# Redesigning a minibinder for ZraP, swap by swap

Our target was the signaling pathway modulator ZraP from Salmonella typhimurium.

Target sequence: GHHWGNNDGMWQQGGSPLTTEQQATAQKIYDDYYTQTSALRQQLISKRYEYNALLTASSPDTAKINAVAKEMESLGQKLDEQRVKRDVAMAQAGIPRGAGMGYGGCGGYGGGYHRGGGHMGMGNW

Starting binder: DLEARMDSLYNSALDVLASYLSREGMLEIDRLYHKYEAKVIILGSEEAFREFRESVRRVVREVKAAQ

Co-folded model of the target and the binder:
Amino acid sequence: GHHWGNNDGMWQQGGSPLTTEQQATAQKIYDDYYTQTSALRQQLISKRYEYNALLTASSPDTAKINAVAKEMESLGQKLDEQRVKRDVAMAQAGIPRGAGMGYGGCGGYGGGYHRGGGHMGMGNW
Amino acid sequence: DLEARMDSLYNSALDVLASYLSREGMLEIDRLYHKYEAKVIILGSEEAFREFRESVRRVVREVKAAQ
């Protein structure tokens, strides 16, 4: 159909959005990543659950908490390797980096444990 | 940026759901994140982000209501 991202004159130089086919390809690459990382993501969820449970104990066990945190880091690293493979597949498909990605791409690994620290998010509800 | 906001919401929701002892809720947050991830990160869609946020809020509300 007609598309004019905002107005028909603004996009006439070819700042086109992704084609329907590119969107479908990107979605498939991301869906495949999700399927292929199922075990890693479930293991990370389980360790994060354990970490939070240990933190709520009346007498927190520092050694156990640190050990679980190290396991979470290891699983996160393995998941990050799979994210790189996903990103390579996107690049090989010729799909440009998205407008939502941070400059330089470092933050693009978000959604894992690496970026969950600090006072983030409690006020976002 | 939208990616940072998605990650913040994801991680906050996981911590809240863990505190309510809801592993199933945590797994649903993970599913929702990946459902919207391409639209938000690749397409920069504010609408997809808002849908993700509302879906996350619904999961948390449902878990709290079941307590």

Every structure and outcome here was computed by a predictive model, not measured.

## 1. Gly44 to Glu

We began with binder Gly44 to Glu, and predicted affinity was essentially unchanged. This loop position had only grazed target Ala99 and Gly100, whereas glutamate hydrogen-bonded to the backbone of Gly100 and Met101. But the binder shifted and lost backbone hydrogen bonds elsewhere, perhaps cancelling the gain. The starting design remained our reference, the best so far.

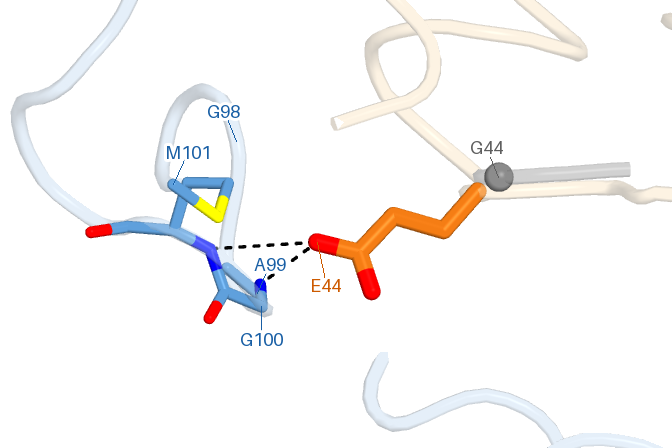
Gly44 to Glu, with the old residue gray, the new one orange, and target Gly98 through Met101 blue. In every panel, a dashed line is a polar contact in that particular model; a bond that most other predictions lack is treated as absent in the text.

## 2. Ala38 to Arg and Leu43 to Phe

Next came Ala38 to Arg and Leu43 to Phe, both in the binder's second helix, and predicted affinity was higher. Alanine had scarcely reached target Gln27; arginine lay against Tyr30 and formed a salt bridge with Asp31. Phenylalanine gave up leucine's packing on target Leu18 and Gln23, only brushing Gln27. It was tempting to credit arginine, but the swaps came together and the binder moved. Both entered the new reference.

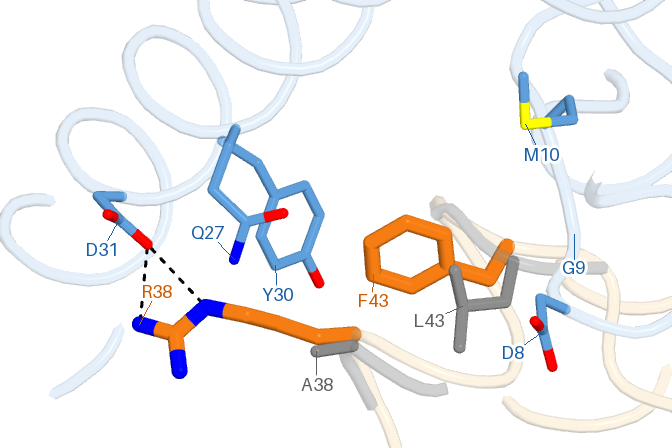
Ala38 to Arg and Leu43 to Phe near target Gln27, Tyr30 and Asp31, with the old binder overlaid on the new pose.

## 3. Ala4 to Leu and Ile42 to Trp

Ala4 to Leu with Ile42 to Trp probably came out behind in the prediction. Binder position 4 had no stable contact either way. At 42, tryptophan left target Tyr30 for a patch including Asp87, Met90 and Arg97, while binder Glu3 lost its salt bridge to target Arg86. Accommodating the large ring may have displaced the binder. We kept neither swap.

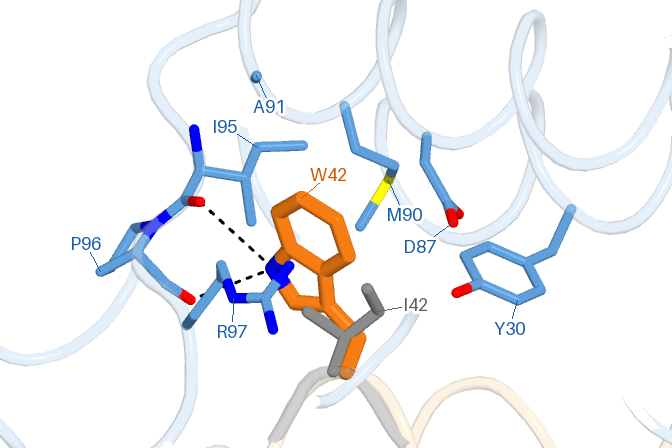
Ile42 to Trp near target Tyr30, Asp87, Met90 and Arg97, with the old binder overlaid on the new pose.

## 4. His34 to Arg

His34 to Arg left the prediction level. Both of these second-helix side chains rested on target Tyr34, and the longer arginine added a hydrogen bond to Ser38. That apparently bought little, so histidine stayed.

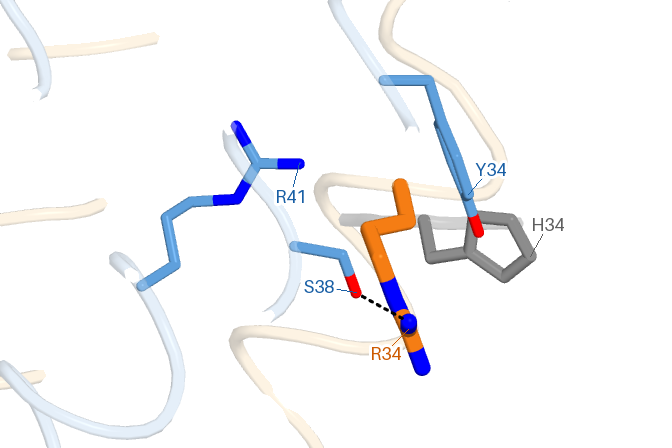
His34 to Arg beside target Tyr34, Ser38 and Arg41.

## 5. Ala4 to Thr

In the binder's first helix, Ala4 to Thr made no real difference to predicted affinity. Where alanine had lacked a steady partner, threonine hydrogen-bonded to the backbone of target Tyr103. That glycine-rich stretch may have been too flexible to reward the bond, and the reference stood.

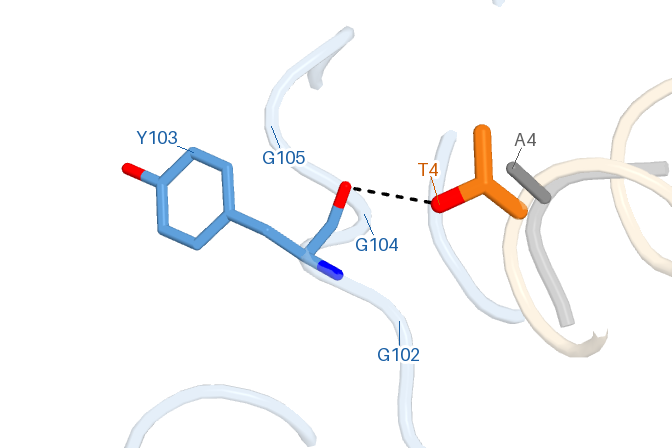
Ala4 to Thr beside target Gly102 through Gly105.

## 6. Asp7 to Glu

With Asp7 to Glu, the variant was about as likely to bind, by the model. Aspartate had just skimmed target Gly104; glutamate, one carbon longer, paired with Arg41 in a shifted pose. So even a new salt bridge did not guarantee progress, and we retained aspartate.

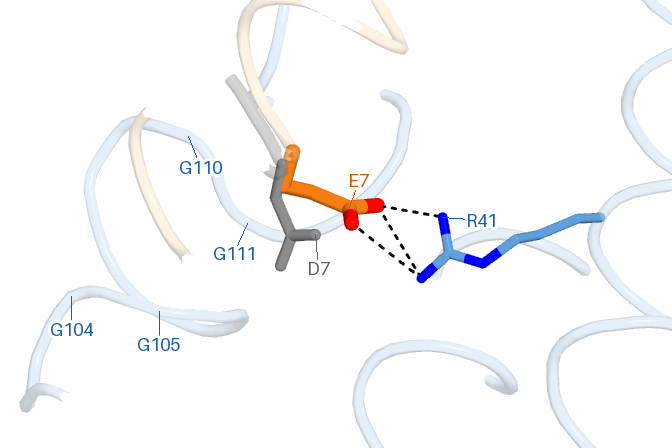
Asp7 to Glu with target Arg41, Gly104 and Gly110.

## 7. Ala4 to Ser

Back at binder position 4, Ala4 to Ser tied with the reference in the prediction. Serine settled against target Cys106, a contact alanine had lacked. As with threonine, touching this stretch seemed to count for little, and the swap was dropped.

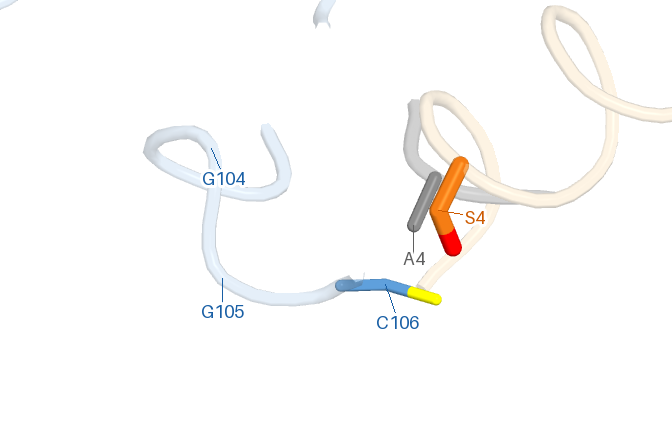
Ala4 to Ser beside target Gly104, Gly105 and Cys106.

## 8. Met26 to Phe

Then came Met26 to Phe, and predicted affinity was far lower. Both second-helix residues packed against target Ile45, Arg48 and Tyr49, so the partners alone did not explain it. But the pose changed: binder Ala18 lost target Arg48, and binder Leu21 lost target Tyr49 and Asn52. Plausibly, flexible methionine fitted a surface that a rigid ring could not. Methionine stayed.

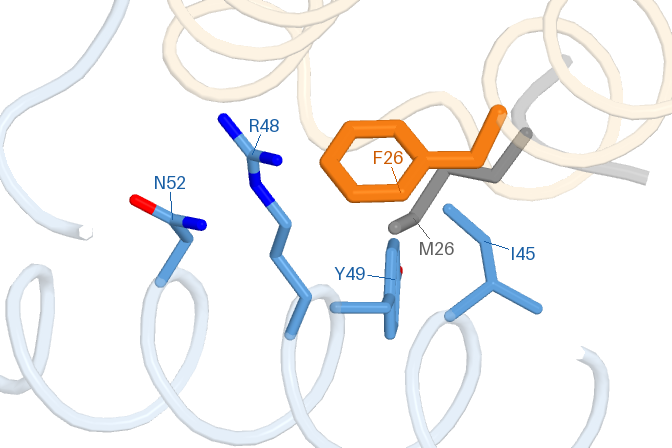
Met26 to Phe against target Ile45, Arg48, Tyr49 and Asn52.

## 9. Asp1 to Phe and Ala4 to Ser

Combining Asp1 to Phe with Ala4 to Ser left predicted affinity about where it was. At the binder's tip, aspartate had hydrogen-bonded to the backbone of target Gly102 and Tyr103. Phenylalanine instead met target Trp4 and Trp11, while serine picked up Gly107. It looked like an even trade of polar for aromatic contacts, and we kept neither swap.

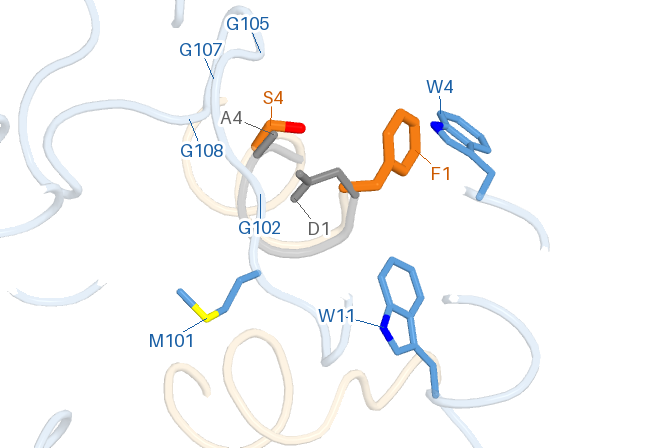
Asp1 to Phe and Ala4 to Ser with target Trp4, Trp11, Gly102 and Gly107.

## 10. Arg38 to Ile

Arg38 to Ile came out even in the prediction. Isoleucine gave up the salt bridge to target Asp31, but held Tyr30 and added Gln27. This suggested that the charge was dispensable when a side chain could pack against this target helix. Arginine remained in the reference.

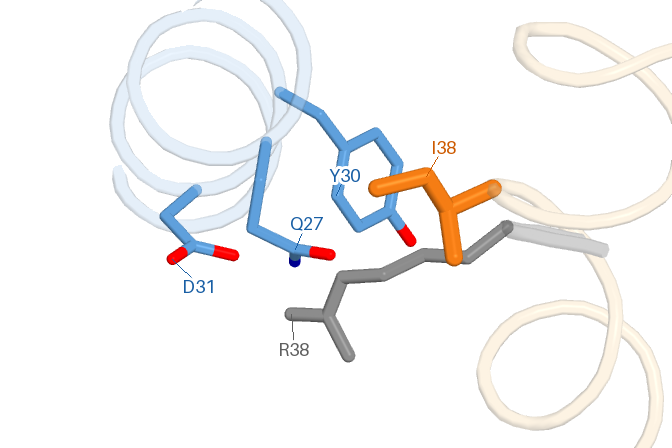
Arg38 to Ile beside target Gln27, Tyr30 and Asp31.

## 11. Ser45 to Leu

Ser45 to Leu was not expected to alter affinity appreciably. Serine, in a binder loop, had no lasting contact, and leucine merely grazed target Gly14. The hydrophobic side chain apparently found little to bury itself against, so serine stayed.

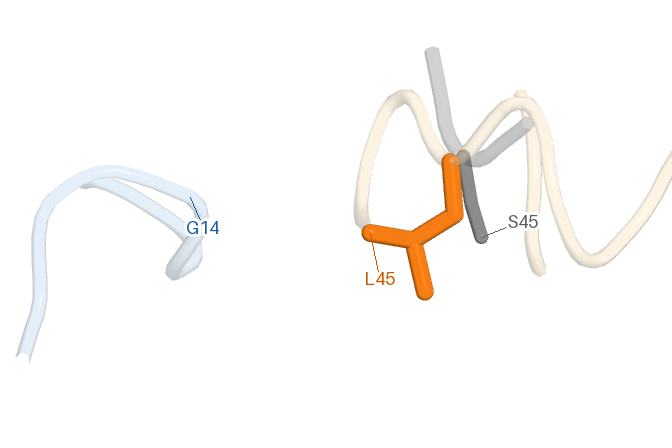
Ser45 to Leu near target Gly14, with the old binder overlaid on the new pose.

## 12. Glu3 to Phe and Asp30 to Ser

Glu3 to Phe with Asp30 to Ser made the variant less likely to bind, by the model. Phenylalanine exchanged a salt bridge to target Arg86 for packing on Arg83 and Gly102 through Gly104. Serine preserved a hydrogen bond to target Gln42 but lost the Arg41 salt bridge and Ile45 contact. Removing acids that faced arginines was a plausible cause, though we could not divide the blame. Both acids stayed.

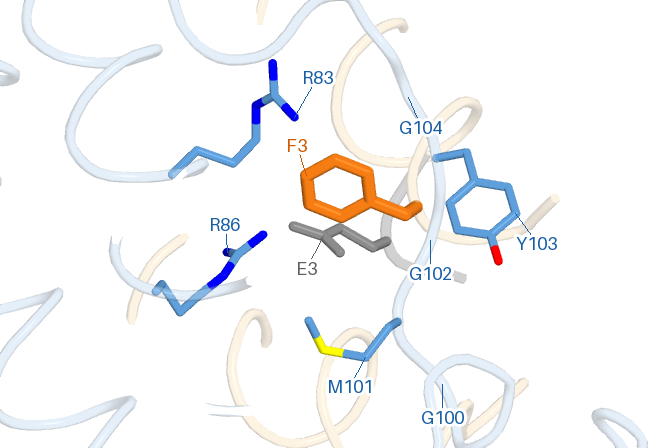
Glu3 to Phe with target Arg83, Arg86 and Gly100 through Gly104.

## 13. Arg23 to Leu

Arg23 to Leu came out slightly ahead in the prediction. Early in the binder's second helix, both residues leaned on target Tyr49, and no new contact explained the gain. Perhaps leucine covered the ring without bringing positive charge near an arginine-bearing target helix. This variant became the reference.

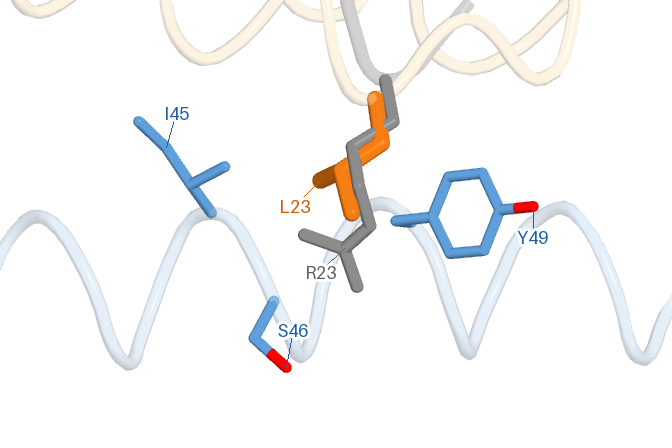
Arg23 to Leu beside target Ile45, Ser46 and Tyr49.

## 14. Lys39 to Pro

With Lys39 to Pro, predicted affinity hardly moved. Lysine had no regular partner; proline touched target Met10, while binder Ile42 slipped off target Tyr30. Proline often disrupts helices, yet no net penalty appeared here. We retained lysine.

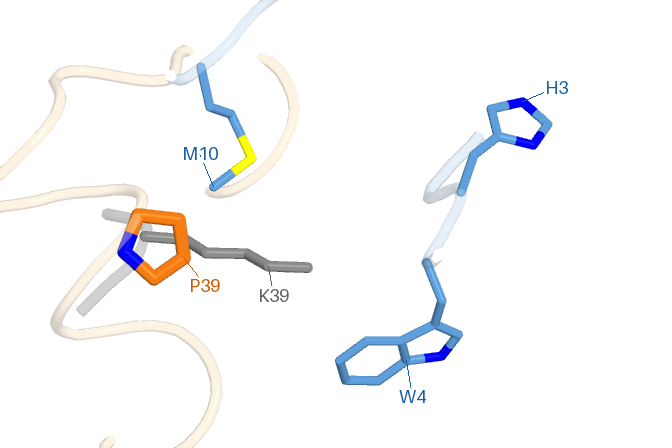
Lys39 to Pro with target His3, Trp4 and Met10.

## 15. Ile42 to Val and Arg57 to Glu

The variant carrying Ile42 to Val and Arg57 to Glu roughly matched the reference in the prediction. The smaller valine still reached target Tyr30. In the binder's third helix, glutamate lost arginine's hydrogen bond to the backbone of target Trp125 but still packed against that residue. Preserved packing may have been enough. Neither swap went forward.

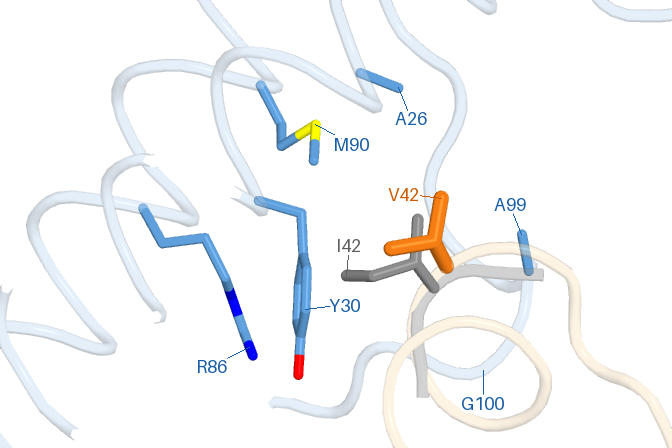
Ile42 to Val near target Ala26, Tyr30 and Met90.

## 16. Glu37 to Met

Glu37 to Met was expected to enhance affinity slightly. Glutamate had packed against and hydrogen-bonded to target Tyr30, and paired with Arg41. Methionine kept only the Tyr30 packing as the binder shifted. A nonpolar side chain may have been cheaper to bury beside that ring, and we kept it.

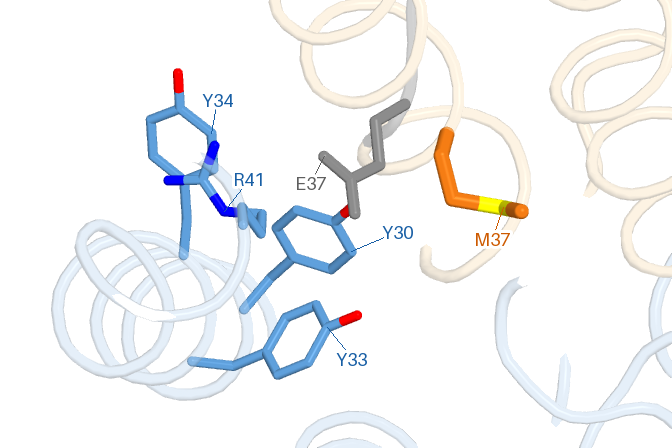
Glu37 to Met among target Tyr30, Tyr33, Tyr34 and Arg41.

## What the predictions favored

The best design carried Arg23 to Leu, Glu37 to Met, Ala38 to Arg and Leu43 to Phe, all in the second helix. Its predicted affinity was far higher than the starting binder's, and its interface was modelled with confidence.

Final binder: DLEARMDSLYNSALDVLASYLSLEGMLEIDRLYHKYMRKVIIFGSEEAFREFRESVRRVVREVKAAQ

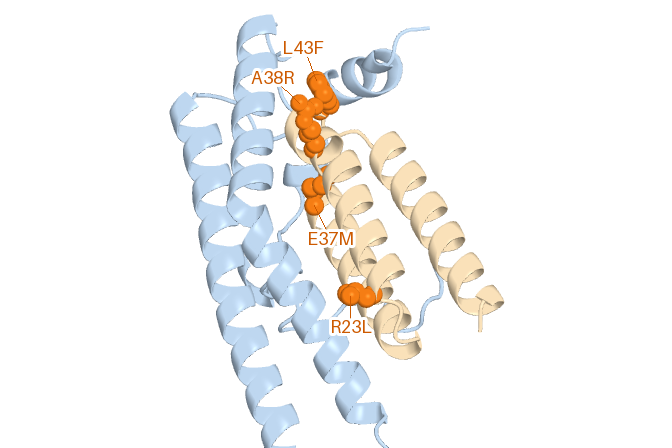
The final complex, with the target pale blue, the binder pale orange, and side chains that differ from the start as orange spheres.

So what did ZraP want? The predictions favored nonpolar, nonaromatic side chains against target Ile45 and Tyr49, supplied by binder Leu21, Leu23, Met26 and Leu27. Around target Gln27 and Tyr30, they favored methionine at binder position 37, with arginine or isoleucine at 38 and isoleucine or valine at 42. Binder Phe43 ended up against target Gln23, its own contribution untested.

Binder acids faced the target's arginines: Glu3 met Arg83, Arg86 and Arg97, Asp15 met Arg48, and Asp30 met Arg41. Binder Leu9, Val16, Val56 and Val60 cradled target Trp125, though these, like Asp15, Leu21 and Leu27, were never varied.

Extra contacts with the target's glycine-rich stretch earned little. The predictions argued against removing the acids at binder positions 3 and 30 together, probably against tryptophan at 42 combined with leucine at 4, and most strongly against phenylalanine in place of Met26.